# Swapping side chains in a minibinder against CheW

The target is the purine-binding chemotaxis protein CheW from Jannaschia.

Target sequence: MTQIEATVAVPEEAGPKPDASDVTGQDRIELLTFRCGGRGFAVNIMDVREIRSWSEPTPLPHAPPFMKGMVNLRGSVLPVMDLAQRLGQPPTQDDPRNVIIVIQNGNRVHGLLVDAVSDIVHPTDDQLQDVPRVNAEDGAGMADRLFVVDDKMIQILSTSRILPEVSRPFSEAIA

Starting binder: SYYGMTPEEQEEMYEEYMRQVEPDDEELRRRMEKVWREADNKEDRYRALLTLRIMLIIRRRLRQ

Backbone model:
């Protein structure tokens, strides 16, 4: 009988410690980077409201598979999606580092389940590139640009494209 | 990485973030204190610190 030895990723100590002074004095675009489906992604930090521990949402009947359900966040109810599934990847695997990134786009507030959050970065113009059309499958057409650093490419996701169409809110799907 | 911080380093970072709140912004201060108070273990404190940094960045951008 052949056993496959499990590889445990070492999650901490990979990046530098945060520097509190970085929250002031910068005018460049700011991104929250994170892991999703084992890959690096980012969103504009101005769209982020909160980072929360993953908690099991209340399921929605008839919702798409990527919609995990609804959670109550301090009196407000918001939908939560599995971002990996939204992007056409297998469901997010259980991990103690799983988080919900709460984003807002206009009047829409939505939770994104992701593998783990990484850091806040401030790319220079030289580190930003347009998304090539041939790479649409990796981001499912949801990325605006790439953040390129240390031979890595991180897809900067469009919050407006990630969110489902607004004409039929999820509350109507329940009724 | 916030994840690699000791409890002492986490507390120091929290106090530094609180010092960066504008003196007249009691709403932001109260919200940040609540986020910190609700974090009662190392992993929740890790997430709390990231949330506090995000709240500061957004507040700064909105005041400009």
């Amino acid at each position: 009988m052949t056993q496959i030895e499990a590889t445990v990723a070492v999650p901490e100590e990979a990046g530098p410690k945060p520097d509190a002074s970085d929250v002031t004095g910068q005018d460049r675009i700011e991104l929250l980077t994170f892991r999703c489906g084992g890959r690096g992604f980012a969103v504009n930090i101005m769209d982020v409201r909160e980072i929360r521990s993953w908690s099991e949402p209340t399921p929605l009947p008839h919702a798409p598979p990527f919609m995990k359900g609804m959670v109550n966040l301090r009196g407000s109810v918001l939908p939560v999606m599995d971002l990996a599934q939204r992007l056409g990847q297998p469901p997010t695997q259980d991990d103690p580092r799983n988080v919900i990134i709460v984003i807002q786009n206009g009047n829409r507030v939505h939770g994104l389940l992701v593998d783990a959050v990484s850091d806040i970065v401030h790319p220079t113009d030289d580190q930003l590139q347009d998304v090539p059309r041939v790479n649409a499958e990796d981001g499912a057409g949801m990325a605006d640009r790439l953040f390129v650093v240390d031979d890595k490419m991180i897809q900067i996701l469009s919050t407006s494209r990630i969110l489902p169409e607004v004409s039929r809110p999820f509350s109507e799907a329940i009724a | 990485s916030y994840y690699g911080m000791t409890p002492e380093e986490q507390e120091e970072m929290y106090e530094e973030y609180m010092r960066q709140v504008e003196p007249d912004d009691e709403e932001l201060r109260r919200r940040m204190e609540k986020v910190w108070r609700e974090a009662d273990n190392k992993e929740d404190r890790y997430r709390a610190l990231l949330t506090l940094r995000i709240m500061l960045i957004i507040r700064r951008r909105l005041r400009q």

All structures and outcomes here are computed predictions about the binding interface, not measurements.

## Round 1: arginine 53 to methionine

Arg53, on the binder's third helix, forms salt bridges with the target's Asp22 and Asp119 and rests against its Ile120. After the swap to methionine, the predicted interface is plausibly less stable.

The variant cannot be placed reliably, so its contacts are unknown. Methionine is long but neutral, and this acidic patch may prefer a positive charge.

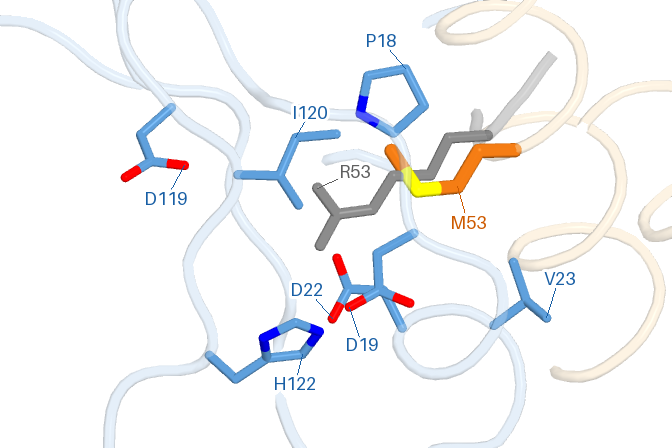
Arginine 53 to methionine, with the old side chain gray, the new one orange and target residues, including Asp22, Asp119 and Ile120, blue. Here and below, any dashes link polar atoms that lie close in one sampled model; some don't hold up in repeat predictions, and the text doesn't count them.

## Round 2: arginine 53 to glycine

This swap removes the same binder side chain altogether. Relative to the current lead, still the starting design, it makes the predicted interaction weaker.

The binding geometry is again uncertain. Glycine offers neither charge nor nonpolar bulk, and its flexibility may also loosen the helix.

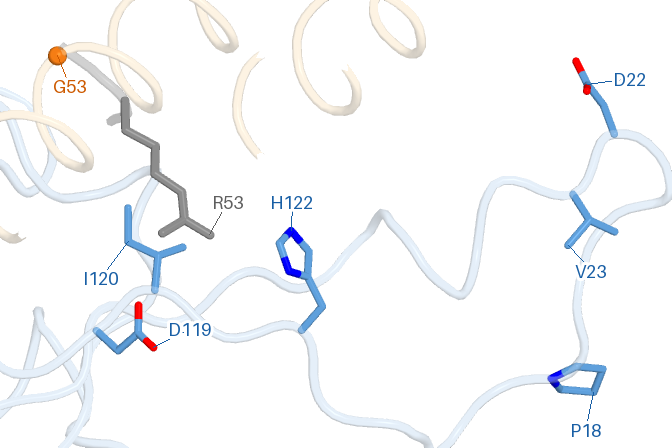
Arginine 53 to glycine, near target Asp22, Asp119 and Ile120.

## Round 3: isoleucine 57 to methionine

One turn along, binder Ile57 nestles against target Val23, Ile45 and Ile120. Methionine is expected to leave the binder holding the target less tightly.

No dependable arrangement emerges, but this hydrophobic patch may suit a compact, branched side chain better than a flexible one.

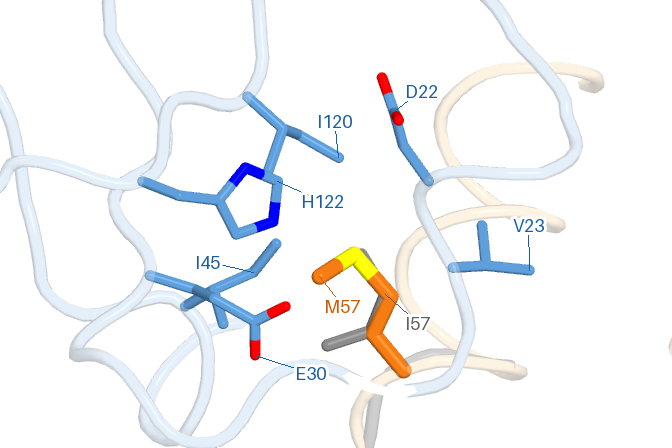
Isoleucine 57 to methionine, overlaid on the earlier pose, with target Val23, Ile45 and Ile120.

## Round 4: glutamine 20 to aspartate and arginine 53 to tryptophan

Gln20, on the binder's first helix, grazes target Ala20, while Arg53 pairs with the target's aspartates. After both swaps, the modelled interface is plausibly far less stable.

The new contacts are unresolved. Losing a positive charge while adding a negative one could be costly beside an acidic surface, as could tryptophan's bulk, but these effects cannot be separated.

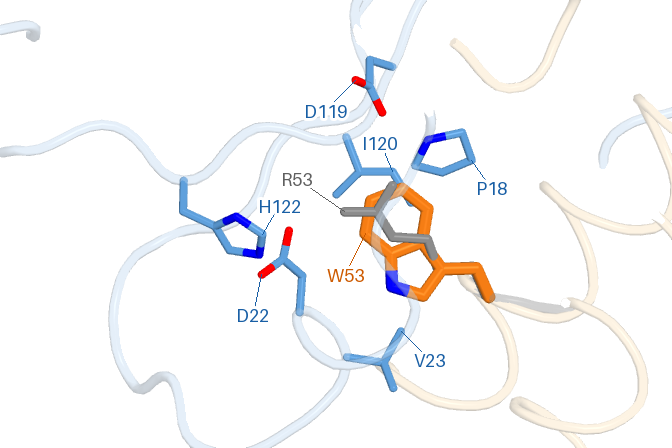
Arginine 53 to tryptophan, overlaid on the earlier pose, with target Asp22, Asp119 and Ile120.

## Round 5: aspartate 44 to tyrosine

Asp44, early in the binder's third helix, hydrogen-bonds to target Ser53. Compared with the current lead, tyrosine weakens the computed interaction.

Where the ring settles is unclear. It may be too large to reproduce aspartate's short polar link.

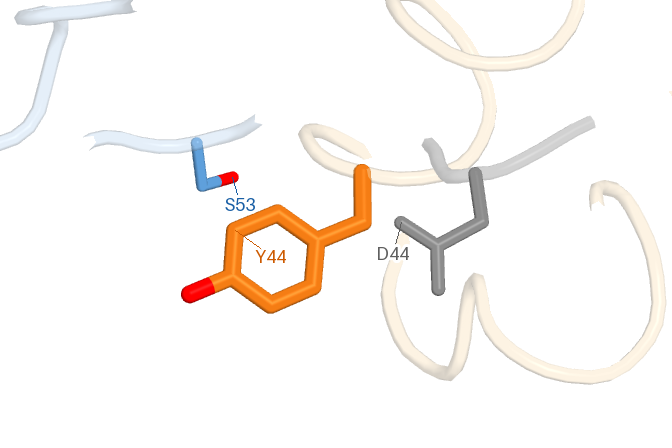
Aspartate 44 to tyrosine, beside target Ser53.

## Round 6: isoleucine 54 to methionine

Binder Ile54, midway along the third helix, lies against target Ile45, Val48 and Ile51. With methionine, binding is predicted to be about as tight, and the lead stays unchanged.

Met54 keeps those partners and reaches target Glu50. Among other adjustments, binder Leu50 loses target Ile51 and meets Asp119, so gains and losses may cancel.

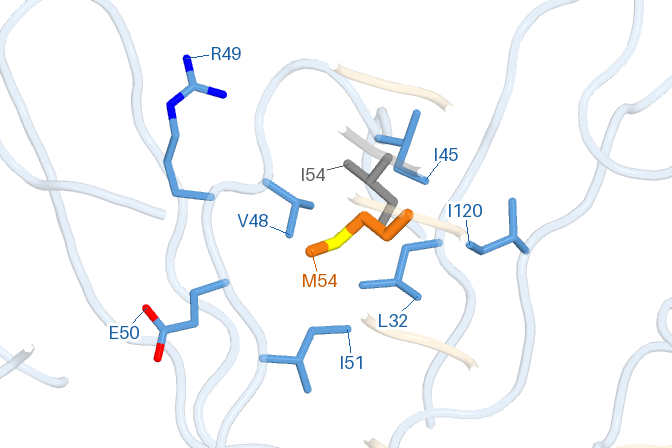
Isoleucine 54 to methionine, among target Ile45, Val48, Glu50 and Ile51.

## Round 7: glutamine 20 to methionine

Binder Gln20 makes only glancing contact with target Ala20. After this swap, the predicted interface is plausibly as stable as before, so the starting design remains the lead.

Met20 leans on target Ala20 and Val23, while binder Lys34 moves against target Arg74. Repulsion between those positive charges may offset the added packing.

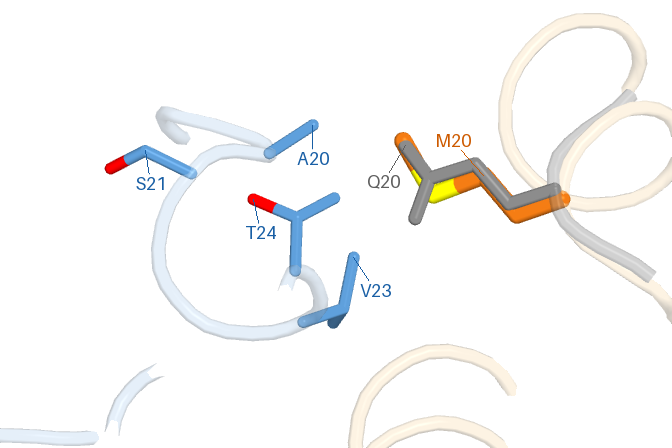
Glutamine 20 to methionine, near target Ala20 and Val23.

## Round 8: aspartate 44 to arginine and isoleucine 58 to leucine

On the binder's third helix, Asp44 bonds to target Ser53 and Ile58 touches target Met46. Relative to the current lead, the two swaps make the modelled interaction weaker.

There is no trustworthy structure to inspect. A lost hydrogen bond would fit round 5, although leucine's different branching could also contribute.

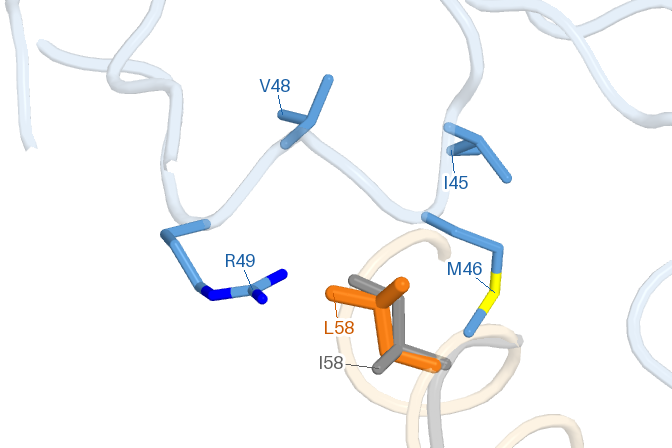
Isoleucine 58 to leucine, overlaid on the earlier pose, with target Ile45 and Met46.

## Round 9: arginine 47 to phenylalanine and arginine 53 to glycine

Arg47, on the binder's third helix, lies across target Ile51, Ser53 and Val99, hydrogen-bonding to Ser53 and the Pro96 backbone. Binder Arg53 bridges target Asp22 and Asp119. Together, these swaps are expected to leave the binder attached far less tightly.

The variant's placement is uncertain. The drop exceeds that for Gly53 alone, suggesting that phenylalanine adds a cost in this particular background.

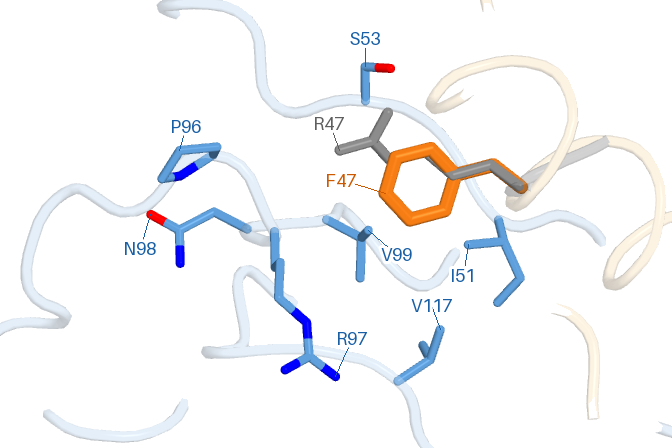
Arginine 47 to phenylalanine, overlaid on the earlier pose, with target Ile51, Ser53, Pro96 and Val99.

## Round 10: lysine 34 to glutamate and arginine 53 to lysine

Lys34, on the binder's second helix, brushes target Arg74, while binder Arg53 holds its salt bridges. After both swaps, the predicted interface is plausibly far more stable, and this variant becomes the current lead.

The binder repositions, bringing its Glu38 near the like-charged target Glu50. Glu34 sits against target Arg74, and Lys53 keeps target Ile120 without the old salt bridges. Turning repulsion into attraction at position 34 while keeping position 53 positive is a likely explanation, though neither swap is tested alone.

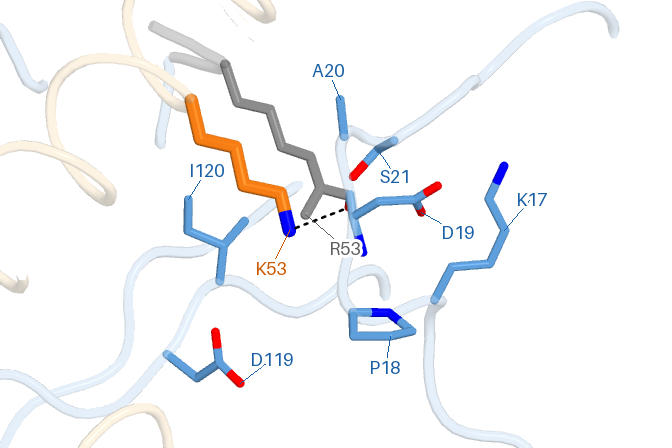
Arginine 53 to lysine, near target Asp19, Asp119 and Ile120.

## Round 11: arginine 47 to isoleucine

Binder Arg47 now covers target Ile51, Arg52, Ser53 and Val99, with its hydrogen bonds intact. Against the current lead, isoleucine makes the computed interaction stronger, and it is carried forward.

The binder shifts, and Ile47 covers the same residues without those bonds. Nonpolar packing may matter more here, and removing a positive charge beside target Arg52 could help.

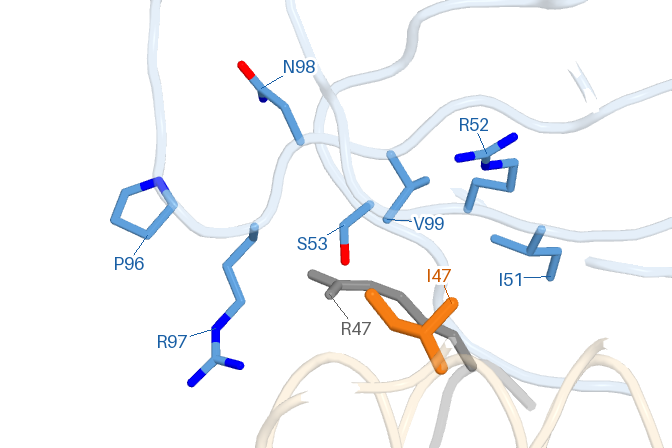
Arginine 47 to isoleucine, with target Ile51, Arg52, Ser53 and Val99.

## Round 12: serine 1 to alanine and leucine 49 to isoleucine

Neither Ser1, in the binder's opening loop, nor Leu49, on its third helix, touches the target consistently. The pair of swaps is predicted to loosen binding and is dropped.

The binder moves, but neither new residue finds a lasting partner, so the contacts do not explain the loss.

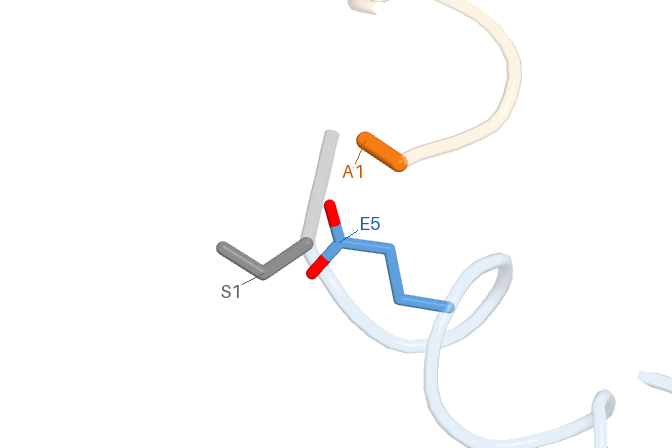
Serine 1 to alanine, with the old binder overlaid on the new pose and target Glu5 shown.

## Round 13: arginine 61 to lysine

Arg61, late in the binder's third helix, forms a salt bridge with target Glu30, hydrogen-bonds to the Arg28 backbone and touches Met46. With lysine, the modelled interface is plausibly as stable as before, and the lead keeps arginine.

In a shifted pose, Lys61 touches target Glu30 and Met46 but makes neither polar bond. A long, positive side chain may be enough here.

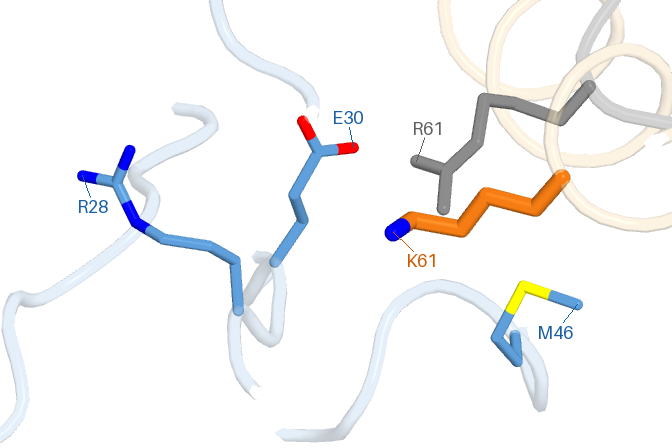
Arginine 61 to lysine, with target Arg28, Glu30 and Met46.

## Round 14: isoleucine 47 to phenylalanine

Binder Ile47 rests on target Ile51, Arg52, Ser53 and Val99. Relative to the current lead, phenylalanine strengthens the predicted interaction, and it is kept.

The binder resettles with Phe47 on the same patch, which the ring may cover more effectively. In round 9 this residue accompanied Gly53 in an earlier background, so a poor combination need not rule out each of its parts.

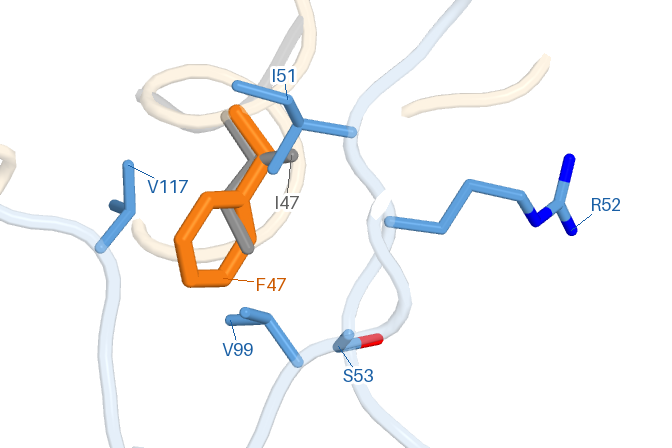
Isoleucine 47 to phenylalanine, with the old binder overlaid on the new pose, near target Ile51, Arg52 and Val99.

## Round 15: lysine 53 to glycine

In the current lead, binder Lys53 forms a salt bridge with target Asp19 and lies against Ile120. Glycine is expected to leave the binder gripping far less tightly, so lysine stays.

The pose changes, and Gly53 has no persistent contact. As earlier rounds suggest, this position seems to need both reach and positive charge.

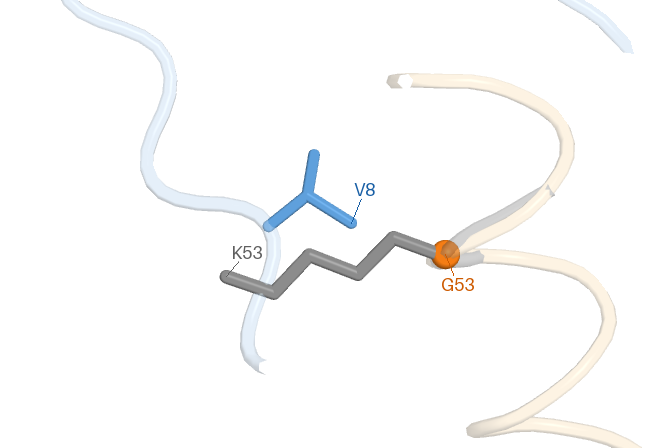
Lysine 53 to glycine, with the old binder overlaid on the new pose and target Val8 shown.

## Round 16: glycine 4 to methionine and phenylalanine 47 to leucine

Gly4, in the binder's opening loop, has no regular target partner, while Phe47 covers target Ile51, Arg52, Ser53 and Val99. After both swaps, the predicted interface is plausibly more stable, and both are carried forward.

The binder shifts again, with Leu47 keeping the same neighbours and Met4 gaining no lasting ones. Leucine may fit more snugly, but an indirect effect of methionine cannot be excluded.

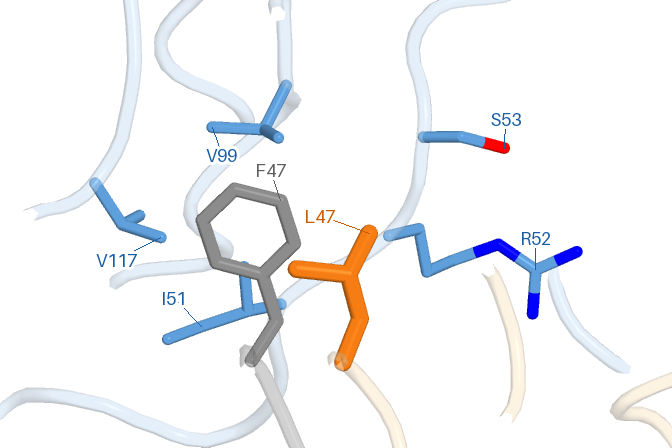
Phenylalanine 47 to leucine, with target Ile51, Arg52, Ser53 and Val99.

## What CheW wants from a binder

The best design overall comes from round 16. It carries Met4, Glu34, Leu47 and Lys53, and is predicted to bind far more tightly than the start.

Final binder: SYYMMTPEEQEEMYEEYMRQVEPDDEELRRRMEEVWREADNKEDRYLALLTLKIMLIIRRRLRQ

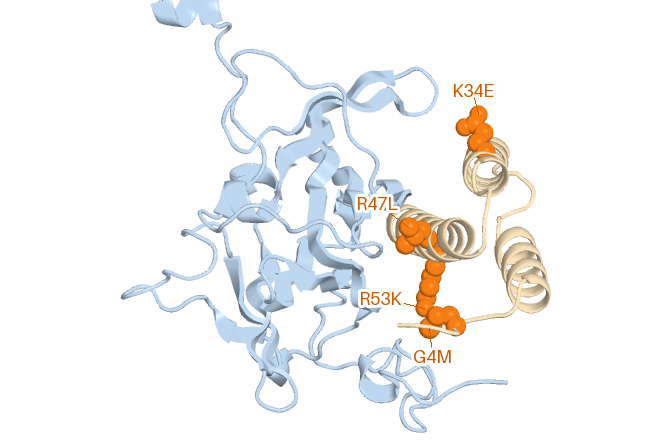
The final complex, with the target pale blue, the binder pale orange and side chains that differ from the start as orange spheres.

The predictions favor a hydrophobic face on the binder's third helix. Leu50, Ile54, Ile57, Ile58 and Leu62 cover a target surface that includes Ile45, Met46, Ile51 and Ile120. Binder position 47 does best with a nonpolar side chain, at least alongside Glu34 and Lys53.

Around that face, they favor complementary charges and hydrogen bonds. In the final model, binder Glu34 pairs with target Arg74, Glu38 with target Arg52 and Arg74, and Arg61 with target Glu30. Binder Asp44 bonds to target Ser53, and Thr51 to the target's Ile51 backbone. Binder position 53 appears to need a long, positive side chain.

The same predictions argue against neutral residues at binder position 53, methionine at 57 and, more tentatively, large replacements for Asp44 or a positive charge facing target Arg74.